# Fitting a helical minibinder to the GlcT PRD domain

This site on the PRD domain of Staphylococcus epidermidis GlcT poses a problem of mixed chemistry. Aromatic and aliphatic side chains lie among charges, hydroxyls and exposed loop backbone, and a binder must cover the greasy parts without leaving polar groups buried and unpaired.

Target sequence: LGEDHVVQAVIESVNIINESGLITDDKNLVVALTDHIIYAYKRLKQHQMITNPFVIETKHLYSNAYNVARKVIDKLNKTLDVHFPEDEIGFIALHIASNSEKLSIH

Starting 84-residue minibinder: MSEKAKKVLELAKELKETAKEIIKRAKGNPKLKEEYEKAKLALRVAKKAEKVDLSNEEQNEANINYLEIVLKLMKEALEKVKSN

Predicted starting complex, target first:
């Protein structure tokens, strides 16, 4: 699995998020998600884990974004043949939520 | 203590203060139930953030990014709560 497979996985992830209808402008999302997934994949391959101590709160605060992020992680795991921890769903959800908010609570 | 570690704690403190103010103003108001419930969750985030391991700079950066987004959303919620 080379960097081309990571790029493919990012493209598929953006498509999943766009199909969800949660975002209105995906330019910042594409950049942030690309960088995040590349770095997260590198950390996973090197066994250099970071945690998300707020994942439970993220799930409840941003449930729609969290559900989409779960689909993204499921796709990444399949495409990259890895197992990202649930902590990663929380970070992906936050990127989605930050690009879907219009400075209001929905 | 590193600059990023200090930022985590500063954000946690500001989030805690913001969430408490929302809770105080929104309690018992059915028009603000969503803001109240989300502020209770944000308060949990802030309390956890005060106790996180600050020794890893990559982890500190991730926590800063998380806390900045939640704080931004809670400040917006506070403005809505103040206007109702």

All structures here are predicted, and every verdict on binding is computed from them rather than measured.

The binder's second helix lies along target F54, E57 and L61, while its third runs from the target loop around T51 across F91 and L94. Edits always refer to the binder, and each variant is built on the current lead, initially the starting design.

## V45A/N63S

Binder V45, in helix 2, rests against target F54 and E57, while N63, in helix 3, also meets F54. The variant is a poorer predicted binder and is dropped. S63 still reaches F54, but A45 keeps only E57, and neighbouring helix 2 contacts fall away. Thinner packing around F54 is a plausible cause, though neither edit is isolated.

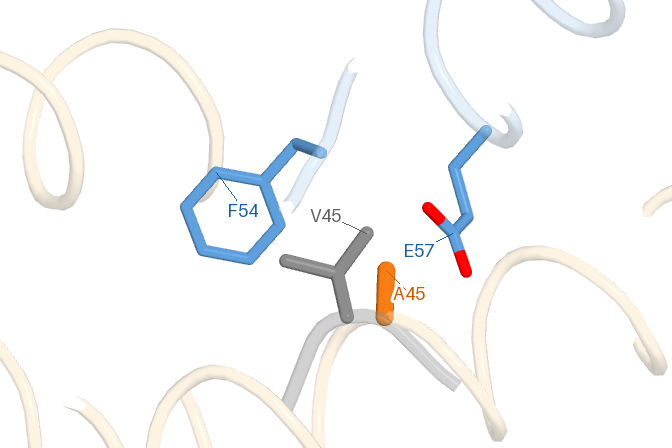
V45A beside target F54 and E57, with the old side chain gray, the new one orange and target residues blue. Throughout, dashed lines are the polar contacts of just the one model drawn; a bond that most other predictions lack is treated as absent in the text.

## V52M

Binder V52 sits in the loop between these helices, against target P53. Methionine is probably a poorer predicted binder, so valine stays. M52 trades P53 for F54, while binder N63 loses that ring, suggesting that the longer chain merely redistributes the packing.

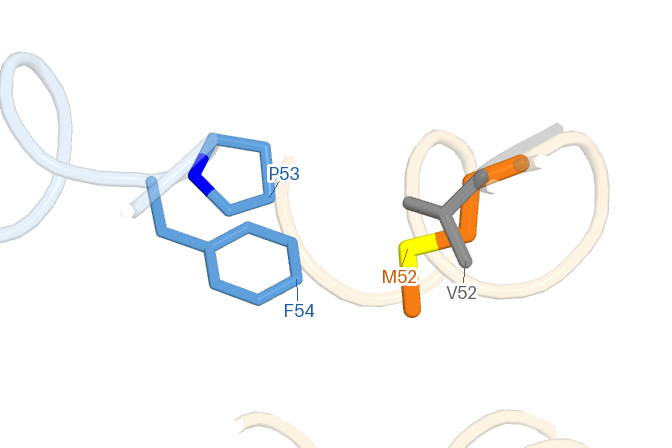
V52M with target P53 and F54.

## V45I/I69T

Binder V45 contacts target F54 and E57, and I69, in helix 3, contacts L94 and S98. The pair outperforms the start in silico and becomes the current lead. I45 keeps both partners, while T69 retains only L94. Isoleucine may fill the space beside F54 better, and threonine may suit a partly polar surface, but the credit cannot be divided.

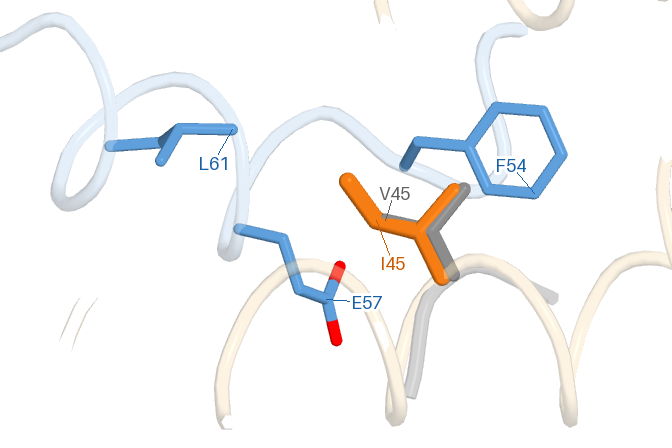
V45I among target F54, E57 and L61.

## E58A

In the current lead, binder E58, early in helix 3, only grazes target Y39 and R43. Alanine is expected to hurt and is not kept. A58 makes marginal contact with Y39 and I50, so it may surrender an attraction to R43 without gaining useful packing.

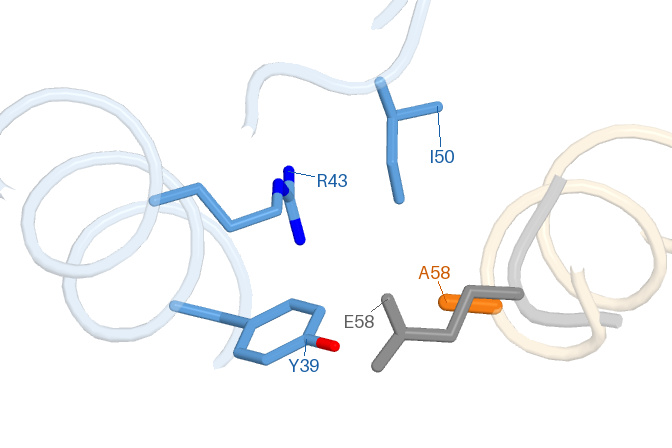
E58A near target Y39, R43 and I50.

## I45K/E76T

Binder I45 lies on target F54 and E57, and E76, late in helix 3, brushes E101. The pair is predicted to be severely damaging and is discarded. No reliable bound arrangement emerges, so new contacts cannot be read. Burying a charge against F54 could be costly even with E57 nearby, although E76T may contribute.

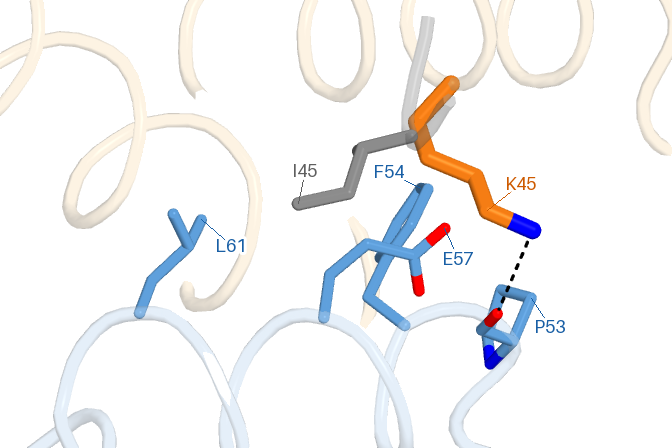
I45K with target P53, F54, E57 and L61.

## K38I/L41Y/K48N

Along helix 2, binder K38 touches target L61, and L41 touches H60 and L61. Binder K48 leans on F54, forms a salt bridge with E57 and hydrogen-bonds to the P53 backbone. The edits are predicted to be tolerated, with no real gain, so the current lead stands.

I38 adds target I105, Y41 lies on E57 and H60, and N48 keeps F54 while hydrogen-bonding to E57. The salt bridges from binder K48 and R44 both vanish, so they appear replaceable, perhaps because the new contacts compensate.

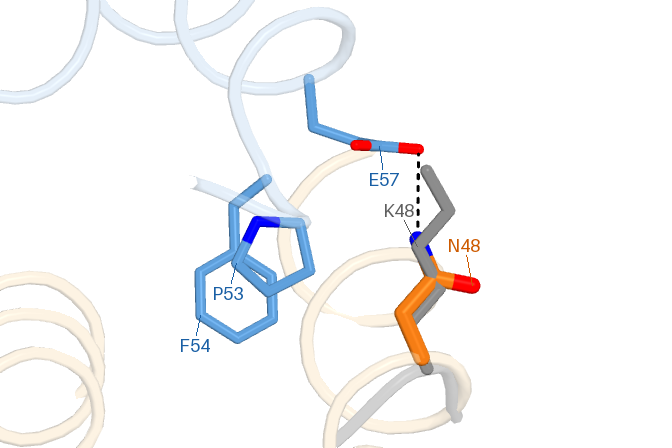
K48N beside target P53, F54 and E57.

## I45M/A49F/Q59L

Binder I45 and A49 both meet target F54 from helix 2, while Q59, in helix 3, hydrogen-bonds to the side chain and backbone of T51. This variant is expected to be a much weaker binder and is set aside. M45 and F49 still reach F54, but the binder shifts, and L59 only skims T51 and F91. Crowding at F54 and leucine's inability to replace those hydrogen bonds are both plausible causes.

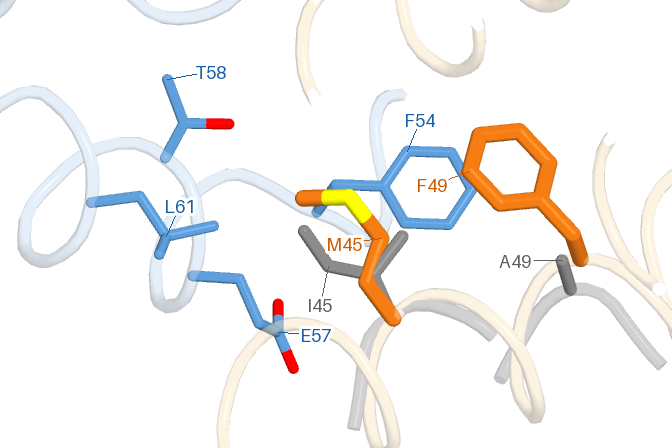
I45M/A49F with target F54, E57, T58 and L61.

## K38I/R44N/I45Y

Binder K38 touches target L61, R44 pairs with the charge of E57, and I45 covers F54 and E57. The combination underperforms in silico and goes no further. I38 adds I105, and Y45 adds L61 and hydrogen bonds to target T58, while N44 loses the salt bridge. Since K38I and loss of that bridge were tolerated earlier, suspicion falls on the bulky tyrosine, without proof.

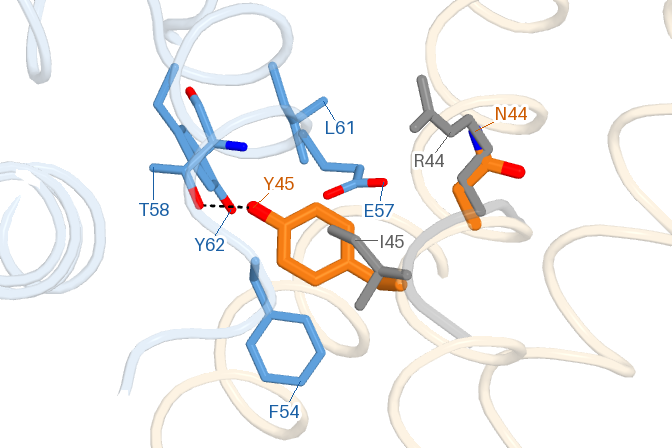
I45Y/R44N with target F54, E57, T58, L61 and Y62.

## E58Y

Binder E58 sits just within reach of target Y39 and R43. Tyrosine gives a poorer predicted binder, and glutamate stays. The ring settles against target Y39, Q48 and I50, but this extra packing apparently fails to repay the lost charge or the added bulk.

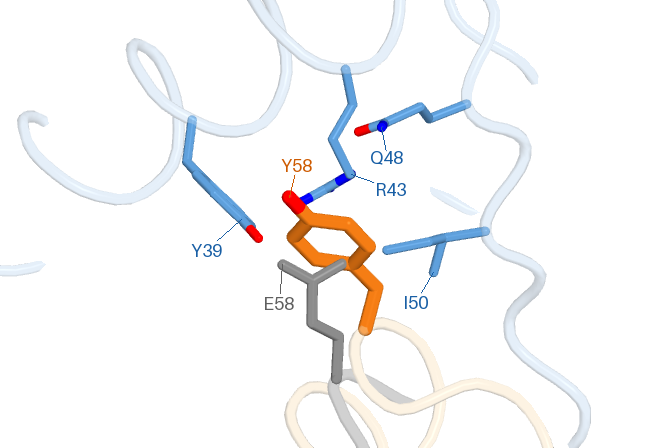
E58Y among target Y39, R43, Q48 and I50.

## A49W/E76R

Binder A49 faces target F54, and E76 lightly touches E101. The variant underperforms badly in silico and is abandoned. Its placement on the target is too uncertain to interpret. Tryptophan may not fit beside F54, consistent with the variant containing A49F, but neither large ring was tried alone.

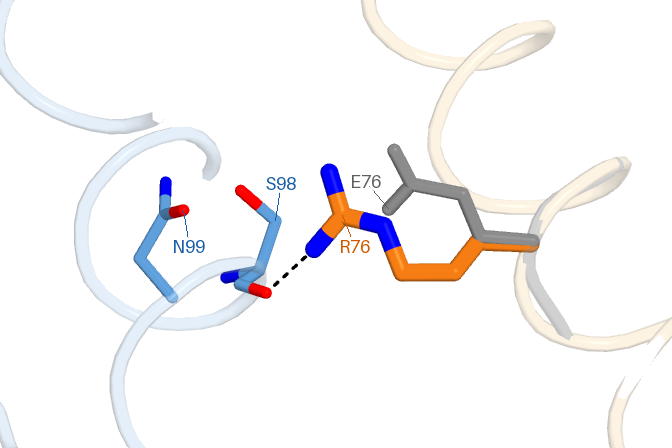
E76R near target S98 and N99, with the old binder superimposed on the new pose.

## E58V/T69V

Binder E58 brushes target Y39 and R43, while T69 rests on L94. These edits are expected to hurt, and neither is retained. V58 finds target I50, and V69 touches both L94 and S98. The contacts do not explain the decline, though losing the carboxylate or the hydroxyl might.

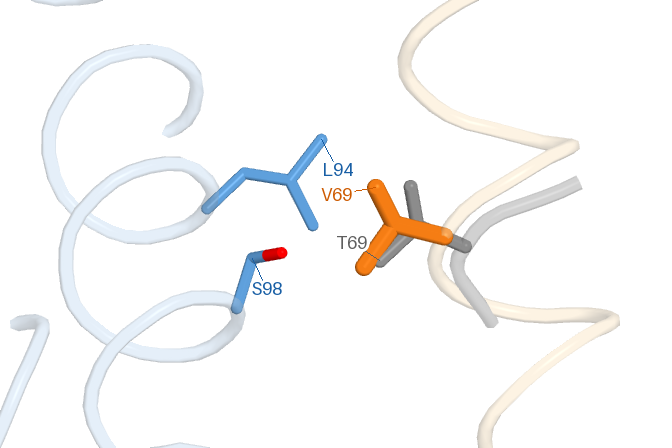
T69V against target L94 and S98.

## A62V/Y66V

In helix 3, binder A62 touches target F91, and Y66 spans F54 and L94 while hydrogen-bonding to T58. The variant performs about equally in silico, leaving the current lead in place. V66 keeps only F54, whereas V62 adds I50 to F91. Gains at one position may offset losses at the other.

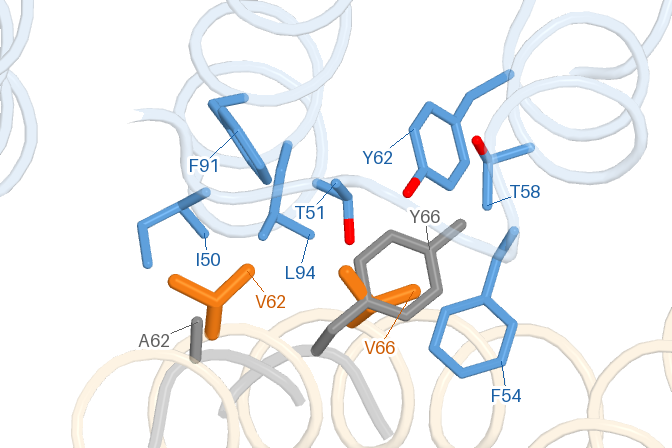
Y66V/A62V with target I50, T51, F54, T58, Y62, F91 and L94.

## T69L

Binder T69 contacts target L94. Leucine is predicted to be damaging, so threonine remains. L69 still touches only L94, despite some new contacts elsewhere on the helix. This single edit suggests that a small polar residue suits the position better than a hydrocarbon, in keeping with the isoleucine and valine comparisons.

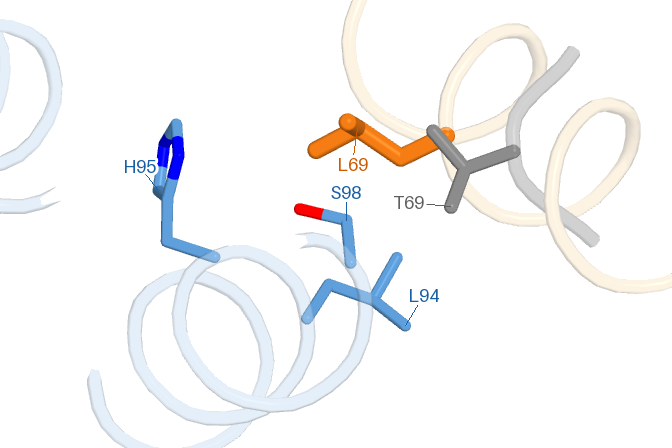
T69L beside target L94, H95 and S98.

## E58I/A62P/L73H

Along helix 3, binder E58 grazes target Y39 and R43, A62 meets F91, and L73 lies against Y62 and E101. The trio is predicted to be advantageous and becomes the current lead.

I58 rests on target I50, P62 keeps F91, and H73 touches Y62 and A97 while hydrogen-bonding to Y62. That bond is an appealing explanation, particularly as other replacements of E58 accompanied declines, but no edit is isolated. Proline often disrupts helices and may be accommodated here because it lies near the helix's beginning.

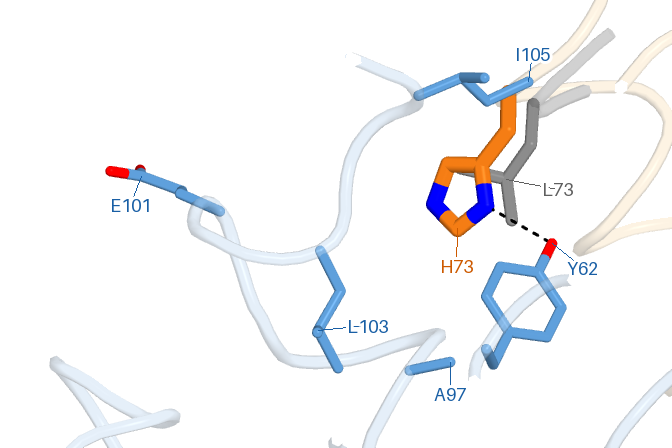
L73H with target Y62, A97, E101, L103 and I105.

## E34L/N65F/T69L

Binder E34, in helix 2, skims target I105, and N65, in helix 3, skims L94. In the current lead, T69 touches both L94 and S98. The variant is expected to be a weaker binder and is dropped. L34 has no consistent partner, F65 covers target L94, H95 and S98, and L69 adds Y62 and A97, while binder H73 loses A97. Leucine 69 may again be unsuitable, though the other edits could share the blame.

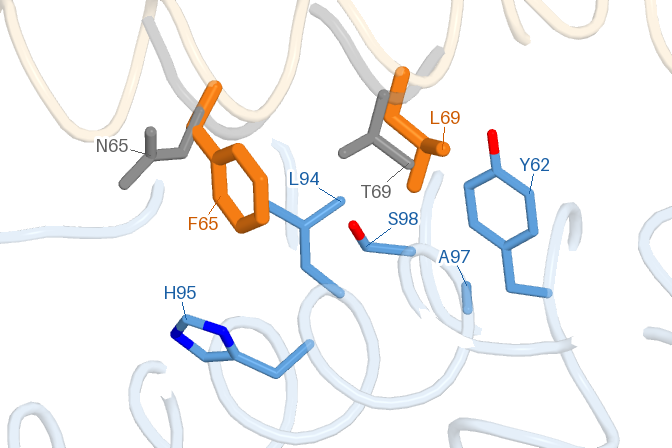
T69L/N65F with target Y62, L94, H95, A97 and S98.

## N63H

Binder N63 now makes only glancing contact with target P53 and F54. Histidine gives a better predicted binder and is kept. H63 sits against F54, and its ring probably offers the phenylalanine a broader surface while remaining polar.

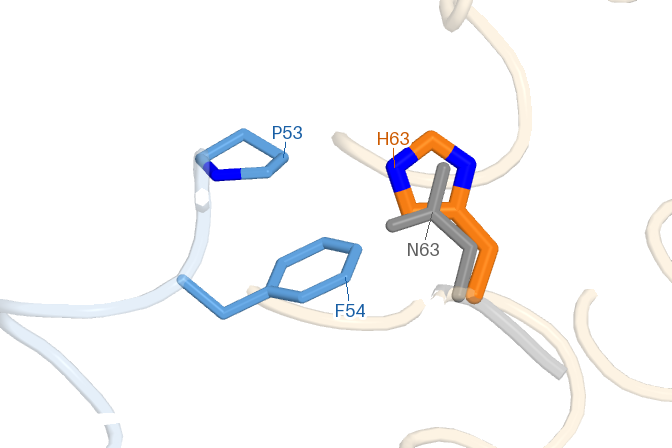
N63H beside target P53 and F54.

## The resulting design

The best design carries V45I/E58I/A62P/N63H/I69T/L73H. It is a far better predicted binder than the start, with a confidently modelled interface.

Final sequence: MSEKAKKVLELAKELKETAKEIIKRAKGNPKLKEEYEKAKLALRIAKKAEKVDLSNEIQNEPHINYLETVLKHMKEALEKVKSN

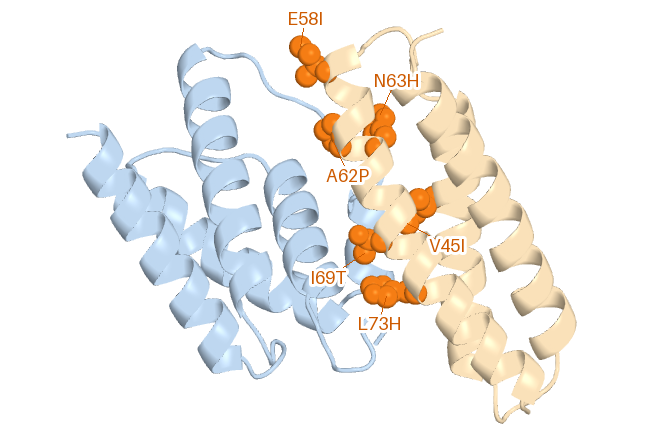
The final complex, with the target pale blue, the binder pale orange and side chains that differ from the start as orange spheres.

## What this target wants from a binder

The predictions favor a close fit around target F54, supplied by a branched aliphatic at binder 45, a small residue at 49 and histidine at 63. Binder K48 and Y66 add packing and polar bonds there, although both can be replaced in combination with other edits.

Toward the target loop, the favored design keeps binder Q59 hydrogen-bonded to T51, with I58 on I50 and compact P62 on F91. Farther along, it places small, polar T69 against target L94 and S98, and H73 where it can hydrogen-bond to target Y62.

The predictions argue against leucine at binder 69, alanine or tyrosine at 58, and probably methionine at 52. Combined edits also caution against shrinking, charging or greatly enlarging residue 45, putting large rings at 49, and removing the amide at 59. Side chains matched to the local size and polarity are favored over those that simply touch more of the target.